The target is a JAB domain-containing protein from Vibrio.

Target sequence: MWDVEKVLLAEDGTRVLIEAGVFSKLAHYRQYASDSVESGGIIIGEYRGSDLRIVDVSTPGNKDIQRKCFFGRRDHSHQDFAMDYWKRSSGSQSYIGDWHTHPQHTPQPSGLDIIEWQRVLTGSPMLVVILGIQSDWLALWRANKLVYISL

Starting minibinder sequence: MEISRDQNAAFINMLQLFLQFFFDSNGKNGKNSTLWAYLKKLLSDGSSGRISPESLYELFELFREEFE

Structure prediction before any mutation:
């Protein structure tokens, strides 16, 4: 599980190191109950050549929109969180991905997830994460396509 | 000061994040600003390393103030 450091391998050979405990702090956002709302945030990390290192995540803020099947990032706390990392790291650590929750045990990206990623994710590879009830789904978004990560 | 390839990627990601928040916070009305035209150019040209991290930080703060 996410309590220990993980090094994951994407289909294109990219290694993704996830520091211990980073995703563990998201456990209580999982949509266990029938009335649970969707949560989400941003992922902070750094590029190490072609590879990624994941160091932190933001969590929902008061102005975010949270519905059972929708999360809208609106609170300035996410951007402040990323800016603090970017400044303190002298530009090496940044926004590097998105996470959100699904009410399924074994999640898959929805058509709306794909459309949103096509709209907003550009340039360098980004990590996209969906937290389910029993398992998680991870991939890289690169050049408008998913590069799958096996867990 | 030269920006490494990895720092340039981080810069592009930060710019992308601010653009996402800018449009989400301002709706359609924000898309026509002079700042929007400048941001689009930076995003298009951002891999060049022509803007220092310090100058970019100041630009992000200016955009944050425009949201308020």
């Amino acid at each position: 599980m996410w309590d220990v450091e993980k090094v994951l391998l994407a289909e294109d050979g990219t290694r993704v190191l996830i520091e211990a405990g980073v995703f563990s702090k998201l456990a209580h956002y999982r949509q266990y109950a029938s009335d649970s709302v969707e949560s989400g945030g941003i992922i902070i990390g750094e590029y190490r050549g072609s590879d990624l290192r994941i160091v932190d995540v933001s969590t929902p803020g008061n102005k975010d929109i949270q519905r059972k099947c929708f999360f809208g990032r609106r609170d300035h706390s996410h951007q402040d969180f990323a800016m603090d990392y970017w400044k303190r790291s002298s530009g090496s650590q940044s926004y590097i991905g998105d996470w959100h929750t699904h009410p399924q045990h074994t999640p898959q990206p929805s058509g709306l997830d794909i459309i949103e990623w096509q709209r907003v994710l550009t340039g360098s590879p980004m990590l996209v994460v969906i937290l389910g009830i029993q398992s998680d789904w991870l991939a890289l978004w690169r050049a408008n396509k998913l590069v799958y990560i096996s867990l | 000061m030269e920006i490494s390839r990895d720092q340039n990627a981080a810069f592009i990601n930060m710019l992308q994040l601010f653009l996402q928040f800018f449009f989400d916070s301002n709706g359609k009305n924000g898309k026509n600003s002079t700042l929007w035209a400048y941001l689009k150019k930076l995003l298009s040209d951002g891999s060049s390393g022509r803007i220092s991290p310090e100058s970019l930080y100041e630009l992000f703060e200016l955009f944050r103030e425009e949201f308020e």

All structures and outcomes here come from computation, and none has been measured experimentally.

## Design 1

In the binder's first helix, Asp6 and Ala9 touch target Tyr47, Ala10 grazes the surface, and Leu17 rests against target Ile42, Gln79 and Tyr95. What follows from substituting Asp6 to Tyr, Ala9 to Trp, Ala10 to Gln and Leu17 to Trp?

Prediction: This is a far poorer predicted binder, with no reliable placement on the target. Four larger side chains may crowd the helix out.

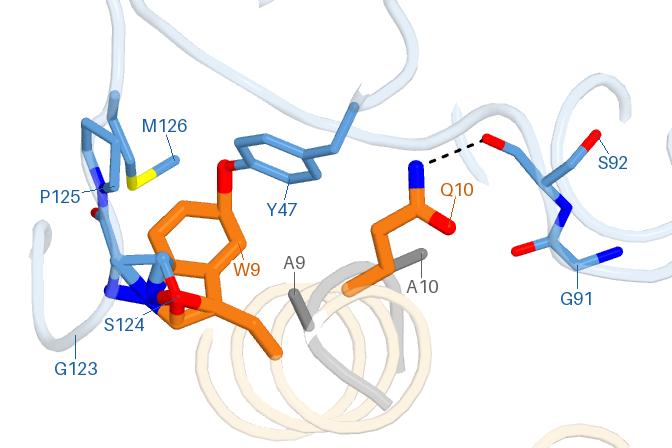
Ala9 to Trp and Ala10 to Gln near target Tyr47 and Ser92, with old side chains gray, new ones orange and target residues blue. Dashes in these pictures mark polar contacts in a single prediction; the discussion ignores those that don't recur across predictions.

## Design 2

Binder Asn13 hydrogen-bonds to target Tyr47 and Tyr95, Met14 nestles against Met83 and Trp86, and Asp24 touches Arg74. How do Ala9 to Lys, Asn13 to Glu, Met14 to Phe and Asp24 to Glu fare?

Prediction: They give a much poorer predicted binder that finds no convincing position. Burying a charge at 13 or a rigid ring at 14 could be responsible.

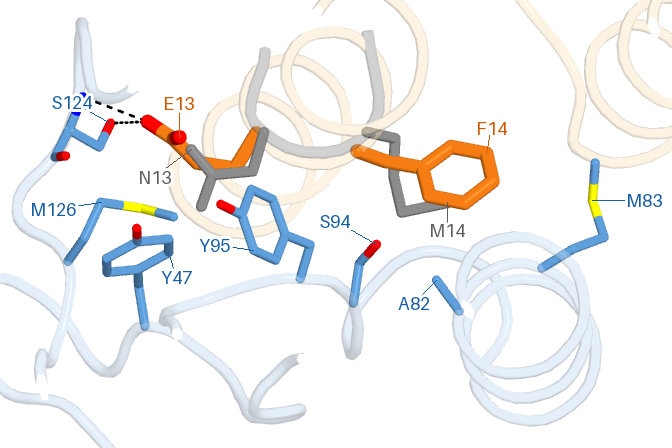
Asn13 to Glu and Met14 to Phe near target Tyr47, Met83 and Tyr95.

## Design 3

Binder Phe21 lies against target His76 and Gln79. Does Phe21 to Tyr, which adds a hydroxyl, matter?

Prediction: The design is a comparable predicted binder, and the parent sequence stays. The ring keeps both partners and reaches target Arg74, but binder Phe18 loses target Met83, perhaps offsetting that.

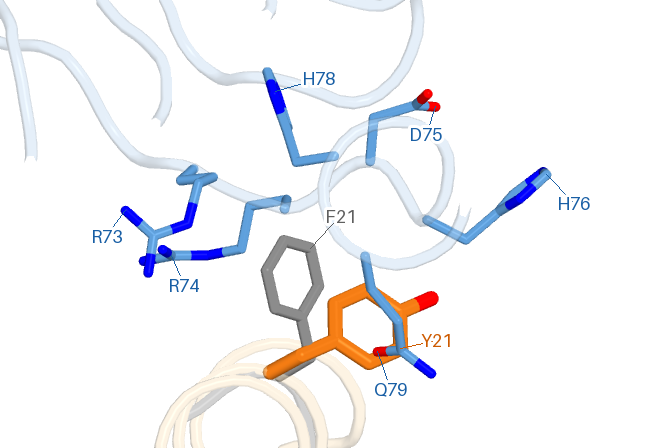
Phe21 to Tyr near target Arg74, His76 and Gln79.

## Design 4

In the third helix, binder Tyr57 touches target Trp86 and hydrogen-bonds to Lys87. What does Tyr57 to Leu do?

Prediction: A better predicted binder results and becomes the parent sequence. Leu57 has no lasting target contact in this model, while binder Lys40 gains target Thr122. The contacts do not readily explain the improvement.

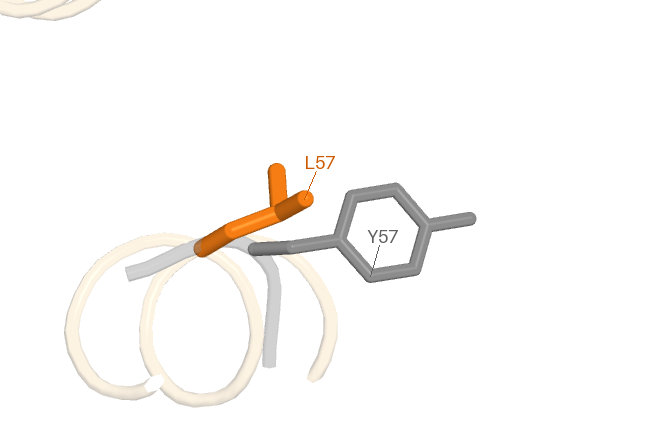
Tyr57 to Leu, with the old binder overlaid on the new pose and no target residue near enough to draw.

## Design 5

Binder Phe60 and Phe63, in the same helix, currently have no persistent target partners. What about Phe60 to Tyr with Phe63 to Trp?

Prediction: The pair makes a better predicted binder and is carried forward. Tyr60 hydrogen-bonds to target Asp80 and touches Met83, while Trp63 meets His76 and Gln79. Binder Pro53 and Leu56 also gain contacts. The longer aromatics probably help bridge the gap to the target's helix, though their shares cannot be separated.

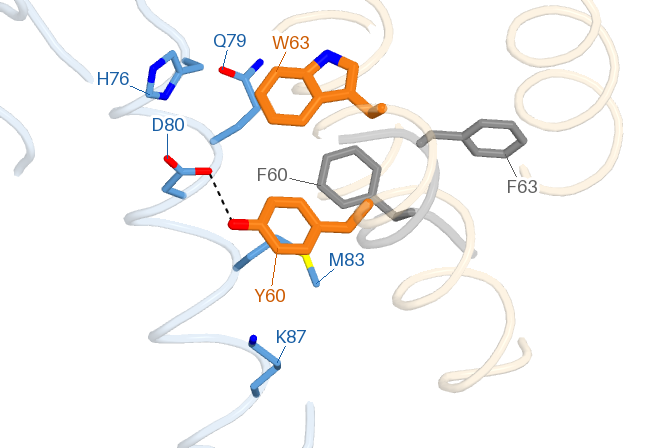
Phe60 to Tyr and Phe63 to Trp near target His76, Gln79, Asp80 and Met83.

## Design 6

Binder Gln20 hydrogen-bonds to target Arg73, Tyr95 and Val120, and Pro53 touches Trp86. How does the interface respond to Asn13 to Ile, Met14 to Val, Gln20 to Val and Pro53 to Val?

Prediction: The result is a far poorer predicted binder, lacking a dependable docked structure. These branched, nonpolar side chains cannot supply the hydrogen bonds at 13 and 20, and may destabilize the helix.

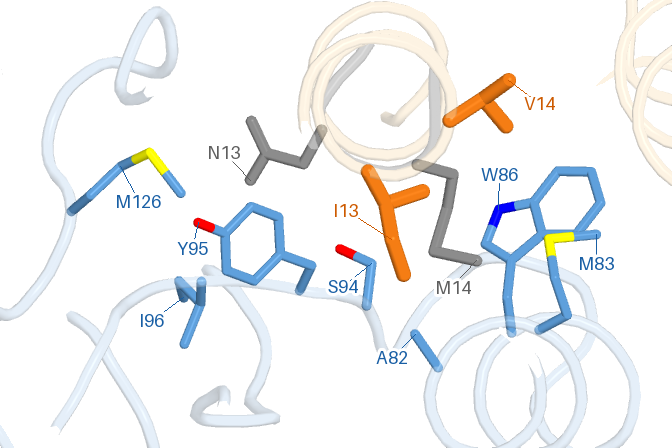
Asn13 to Ile and Met14 to Val near target Met83, Trp86 and Tyr95.

## Design 7

Binder Leu56 sits against target Met83 and Trp86. What is the effect of Leu56 to His?

Prediction: It yields a poorer predicted binder. His56 keeps Trp86 but loses Met83, suggesting that a polar ring suits this hydrophobic patch less well.

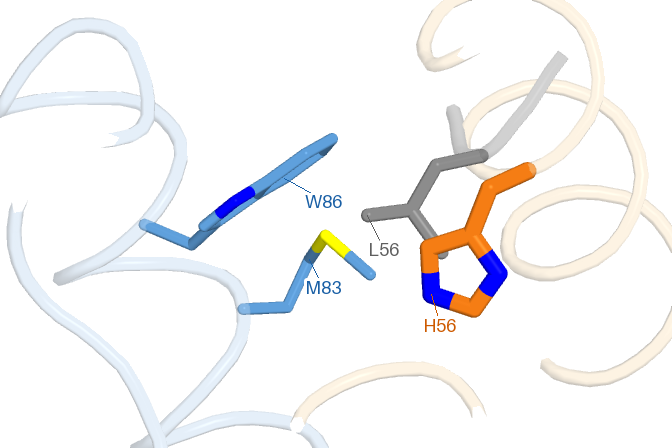
Leu56 to His beside target Met83 and Trp86.

## Design 8

Binder Leu57 now touches target Met83, Trp86 and Lys87. What happens with Leu17 to Glu, Pro53 to Ile, Leu57 to Val and Tyr60 to Asn?

Prediction: No trustworthy complex emerges for this much poorer predicted binder. A charge beside target Ile42 is a plausible cause, as is reduced coverage of Met83.

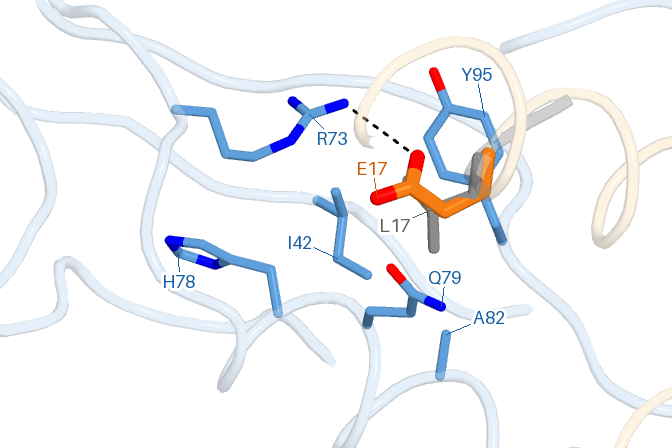
Leu17 to Glu near target Ile42, Gln79 and Tyr95.

## Design 9

Binder Gln7 skims target Ser90, and Gln16 hydrogen-bonds to the Val120 backbone. Where do Gln7 to His, Gln16 to Met, Leu57 to Gln and Tyr60 to His lead?

Prediction: They lead to a poorer predicted binder. His7 bonds to target Ser90, Met16 touches Thr122, and His60 retains Asp80 and Met83. Gln57 trades hydrophobic packing for a hydrogen bond to Lys87, possibly a losing exchange.

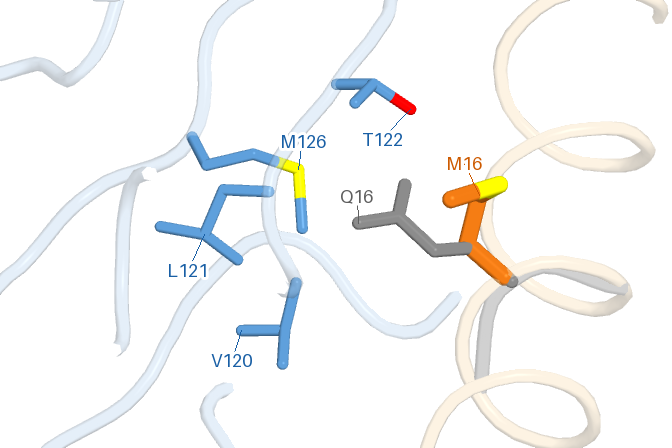
Gln16 to Met near target Val120 and Thr122.

## Design 10

Binder Asp6 bonds to the backbone of target Gly49, Ser55 has no regular partner, and Arg64 forms a salt bridge with Asp80. What comes of Asp6 to Gln, Gln16 to Lys, Ser55 to Glu and Arg64 to Lys?

Prediction: This is a far poorer predicted binder. Yet Gln6 bonds to target Tyr47, Lys16 bonds to Thr122, and Lys64 keeps the salt bridge. Binder Trp63 loses target Gln79, but that hardly explains so large a drop.

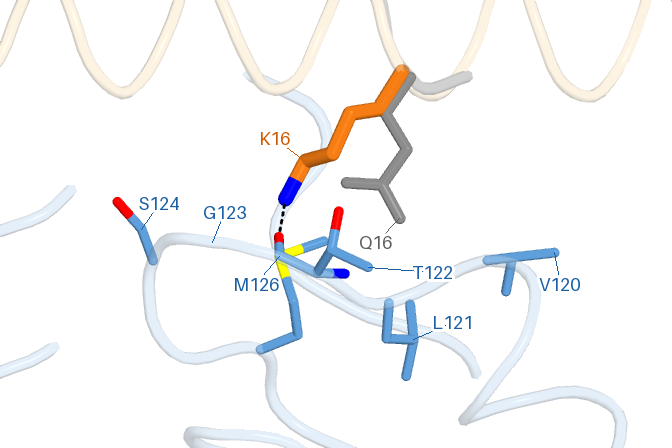
Gln16 to Lys near target Val120, Thr122 and Met126.

## Design 11

Binder Leu17 and Gln20 both touch target Tyr95. How do Leu17 to Trp and Gln20 to Asp perform?

Prediction: Together they make a much poorer predicted binder, with no settled binding position. Tryptophan may be too bulky, and aspartate too short to reach glutamine's hydrogen-bond partners.

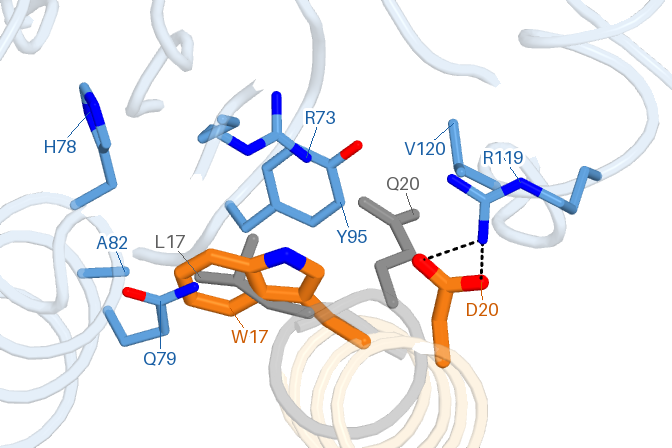
Leu17 to Trp and Gln20 to Asp near target Arg73, Gln79 and Tyr95.

## Design 12

Binder Gln16 bonds to the backbone of target Val120. What does Gln16 to Lys do alone?

Prediction: It gives an equally good predicted binder, so the parent sequence remains. Lys16 bonds to the backbone of target Thr122 instead, apparently an even trade. By itself, it cannot account for Design 10.

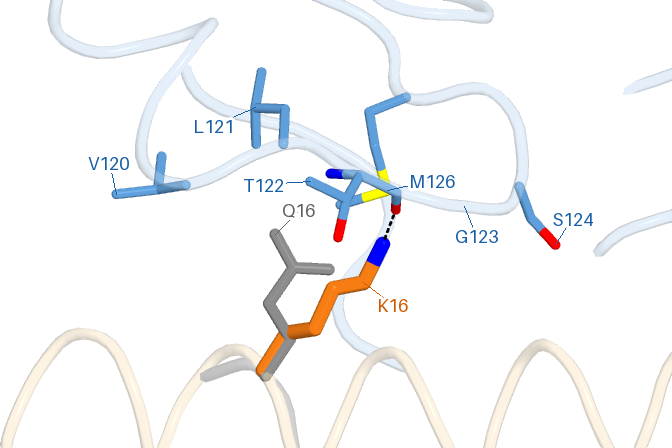
Gln16 to Lys beside target Val120, Leu121 and Thr122.

## Design 13

Binder Asp6 and Ala9 touch target Tyr47, while Phe23 and Glu65 lack stable contacts. What results from Asp6 to Gln, Ala9 to Lys, Phe23 to Glu and Glu65 to Lys?

Prediction: The design is a better predicted binder and takes over as the parent sequence. Gln6 bonds to the backbone of target Tyr47, Lys9 touches Tyr47 and Ser124, and Glu23 forms a salt bridge with Arg119. Lys65 stays unengaged. Charge pairing and wider coverage may both help, although no substitution is isolated.

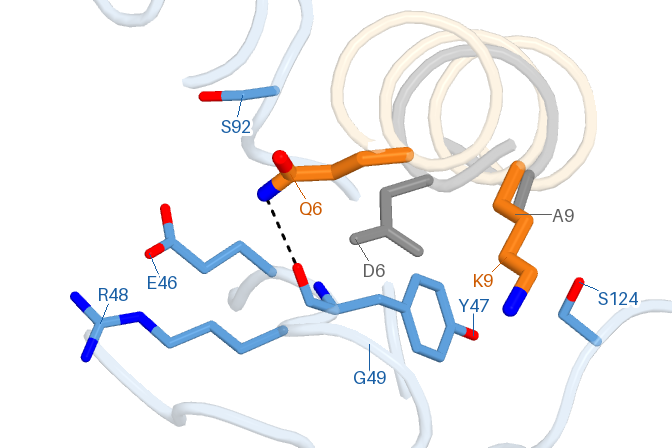
Asp6 to Gln and Ala9 to Lys near target Tyr47, Gly49 and Ser124.

## Design 14

Binder Gln20 keeps its hydrogen bonds, Phe21 touches target Gln79, Asp24 pairs with Arg74 and Arg119, and Phe67 touches His76. What about Gln20 to Tyr, Phe21 to Pro, Asp24 to Asn and Phe67 to Met?

Prediction: A poorer predicted binder emerges. Tyr20 bonds to target Glu116 in place of three former partners, Pro21 only grazes Gln79, and Met67 keeps His76. The salt bridges from binder positions 23 and 24 vanish, which probably contributes, and proline may distort the helix.

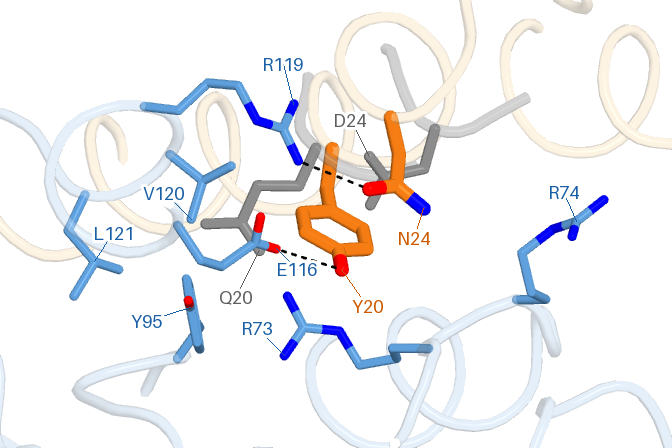
Gln20 to Tyr and Asp24 to Asn near target Arg73, Arg74, Glu116 and Arg119.

## Design 15

Binder Ile12 has no consistent target contact, while Phe18 covers target Gln79 and Met83. How do Ile12 to Val and Phe18 to Met fare?

Prediction: They produce a far poorer predicted binder. Met18 keeps target Gln79 but loses Met83, and binder Phe21 slips off Gln79. The ring at 18 may support this cluster, though Val12 could also matter.

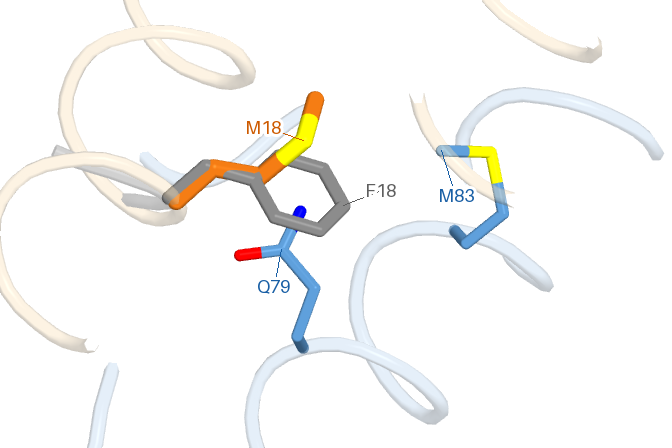
Phe18 to Met beside target Gln79 and Met83.

## Design 16

Binder Phe21 touches target Gln79, and Leu56 touches Met83 and Trp86. What happens when Phe21 to Tyr and Leu56 to His are combined?

Prediction: The combination is a much poorer predicted binder. Tyr21 adds target His76, but His56 again loses Met83. Binder Glu23 and Pro53 also lose their partners, suggesting a wider shift than either substitution caused in earlier parent sequences.

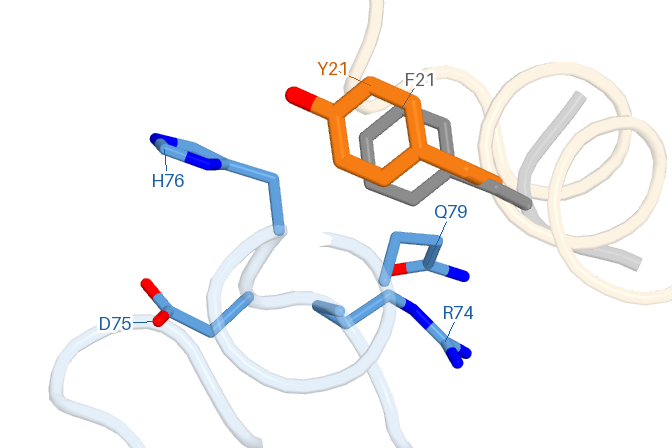
Phe21 to Tyr near target His76 and Gln79.

## What the target wants

Design 13 is the best overall and a far better predicted binder than the start. It combines its own substitutions with those of Designs 4 and 5.

Final sequence: MEISRQQNKAFINMLQLFLQFFEDSNGKNGKNSTLWAYLKKLLSDGSSGRISPESLLELYELWRKEFE

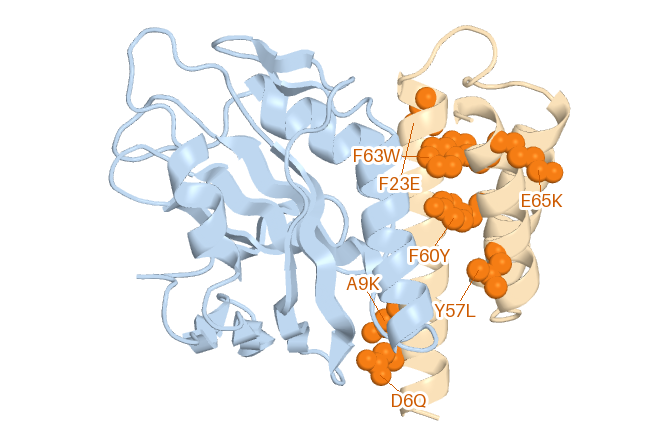
The final complex, with the target pale blue, the binder pale orange and side chains that differ from the start as orange spheres.

The predictions favor hydrophobic side chains at binder Met14, Leu17, Phe18, Leu56 and Leu57, covering the target surface around Ile42, Met83, Trp86 and Tyr95. Binder Asn13 and Gln20 supply hydrogen bonds around target Tyr95, while Gln6 and Lys9 cover Tyr47. Large aromatics at binder positions 60 and 63 reach target His76, Gln79 and Asp80. Acids at 23 and 24 complement the target's arginines, and binder Arg64 pairs with target Asp80.

Taken singly, tyrosine at 21 and lysine at 16 are tolerated, while histidine at 56 is disfavored. The predictions also caution against charge or extra bulk at 17, removing the ring at 18, and replacing Asn13, Met14 or Gln20, though that evidence comes only from grouped substitutions.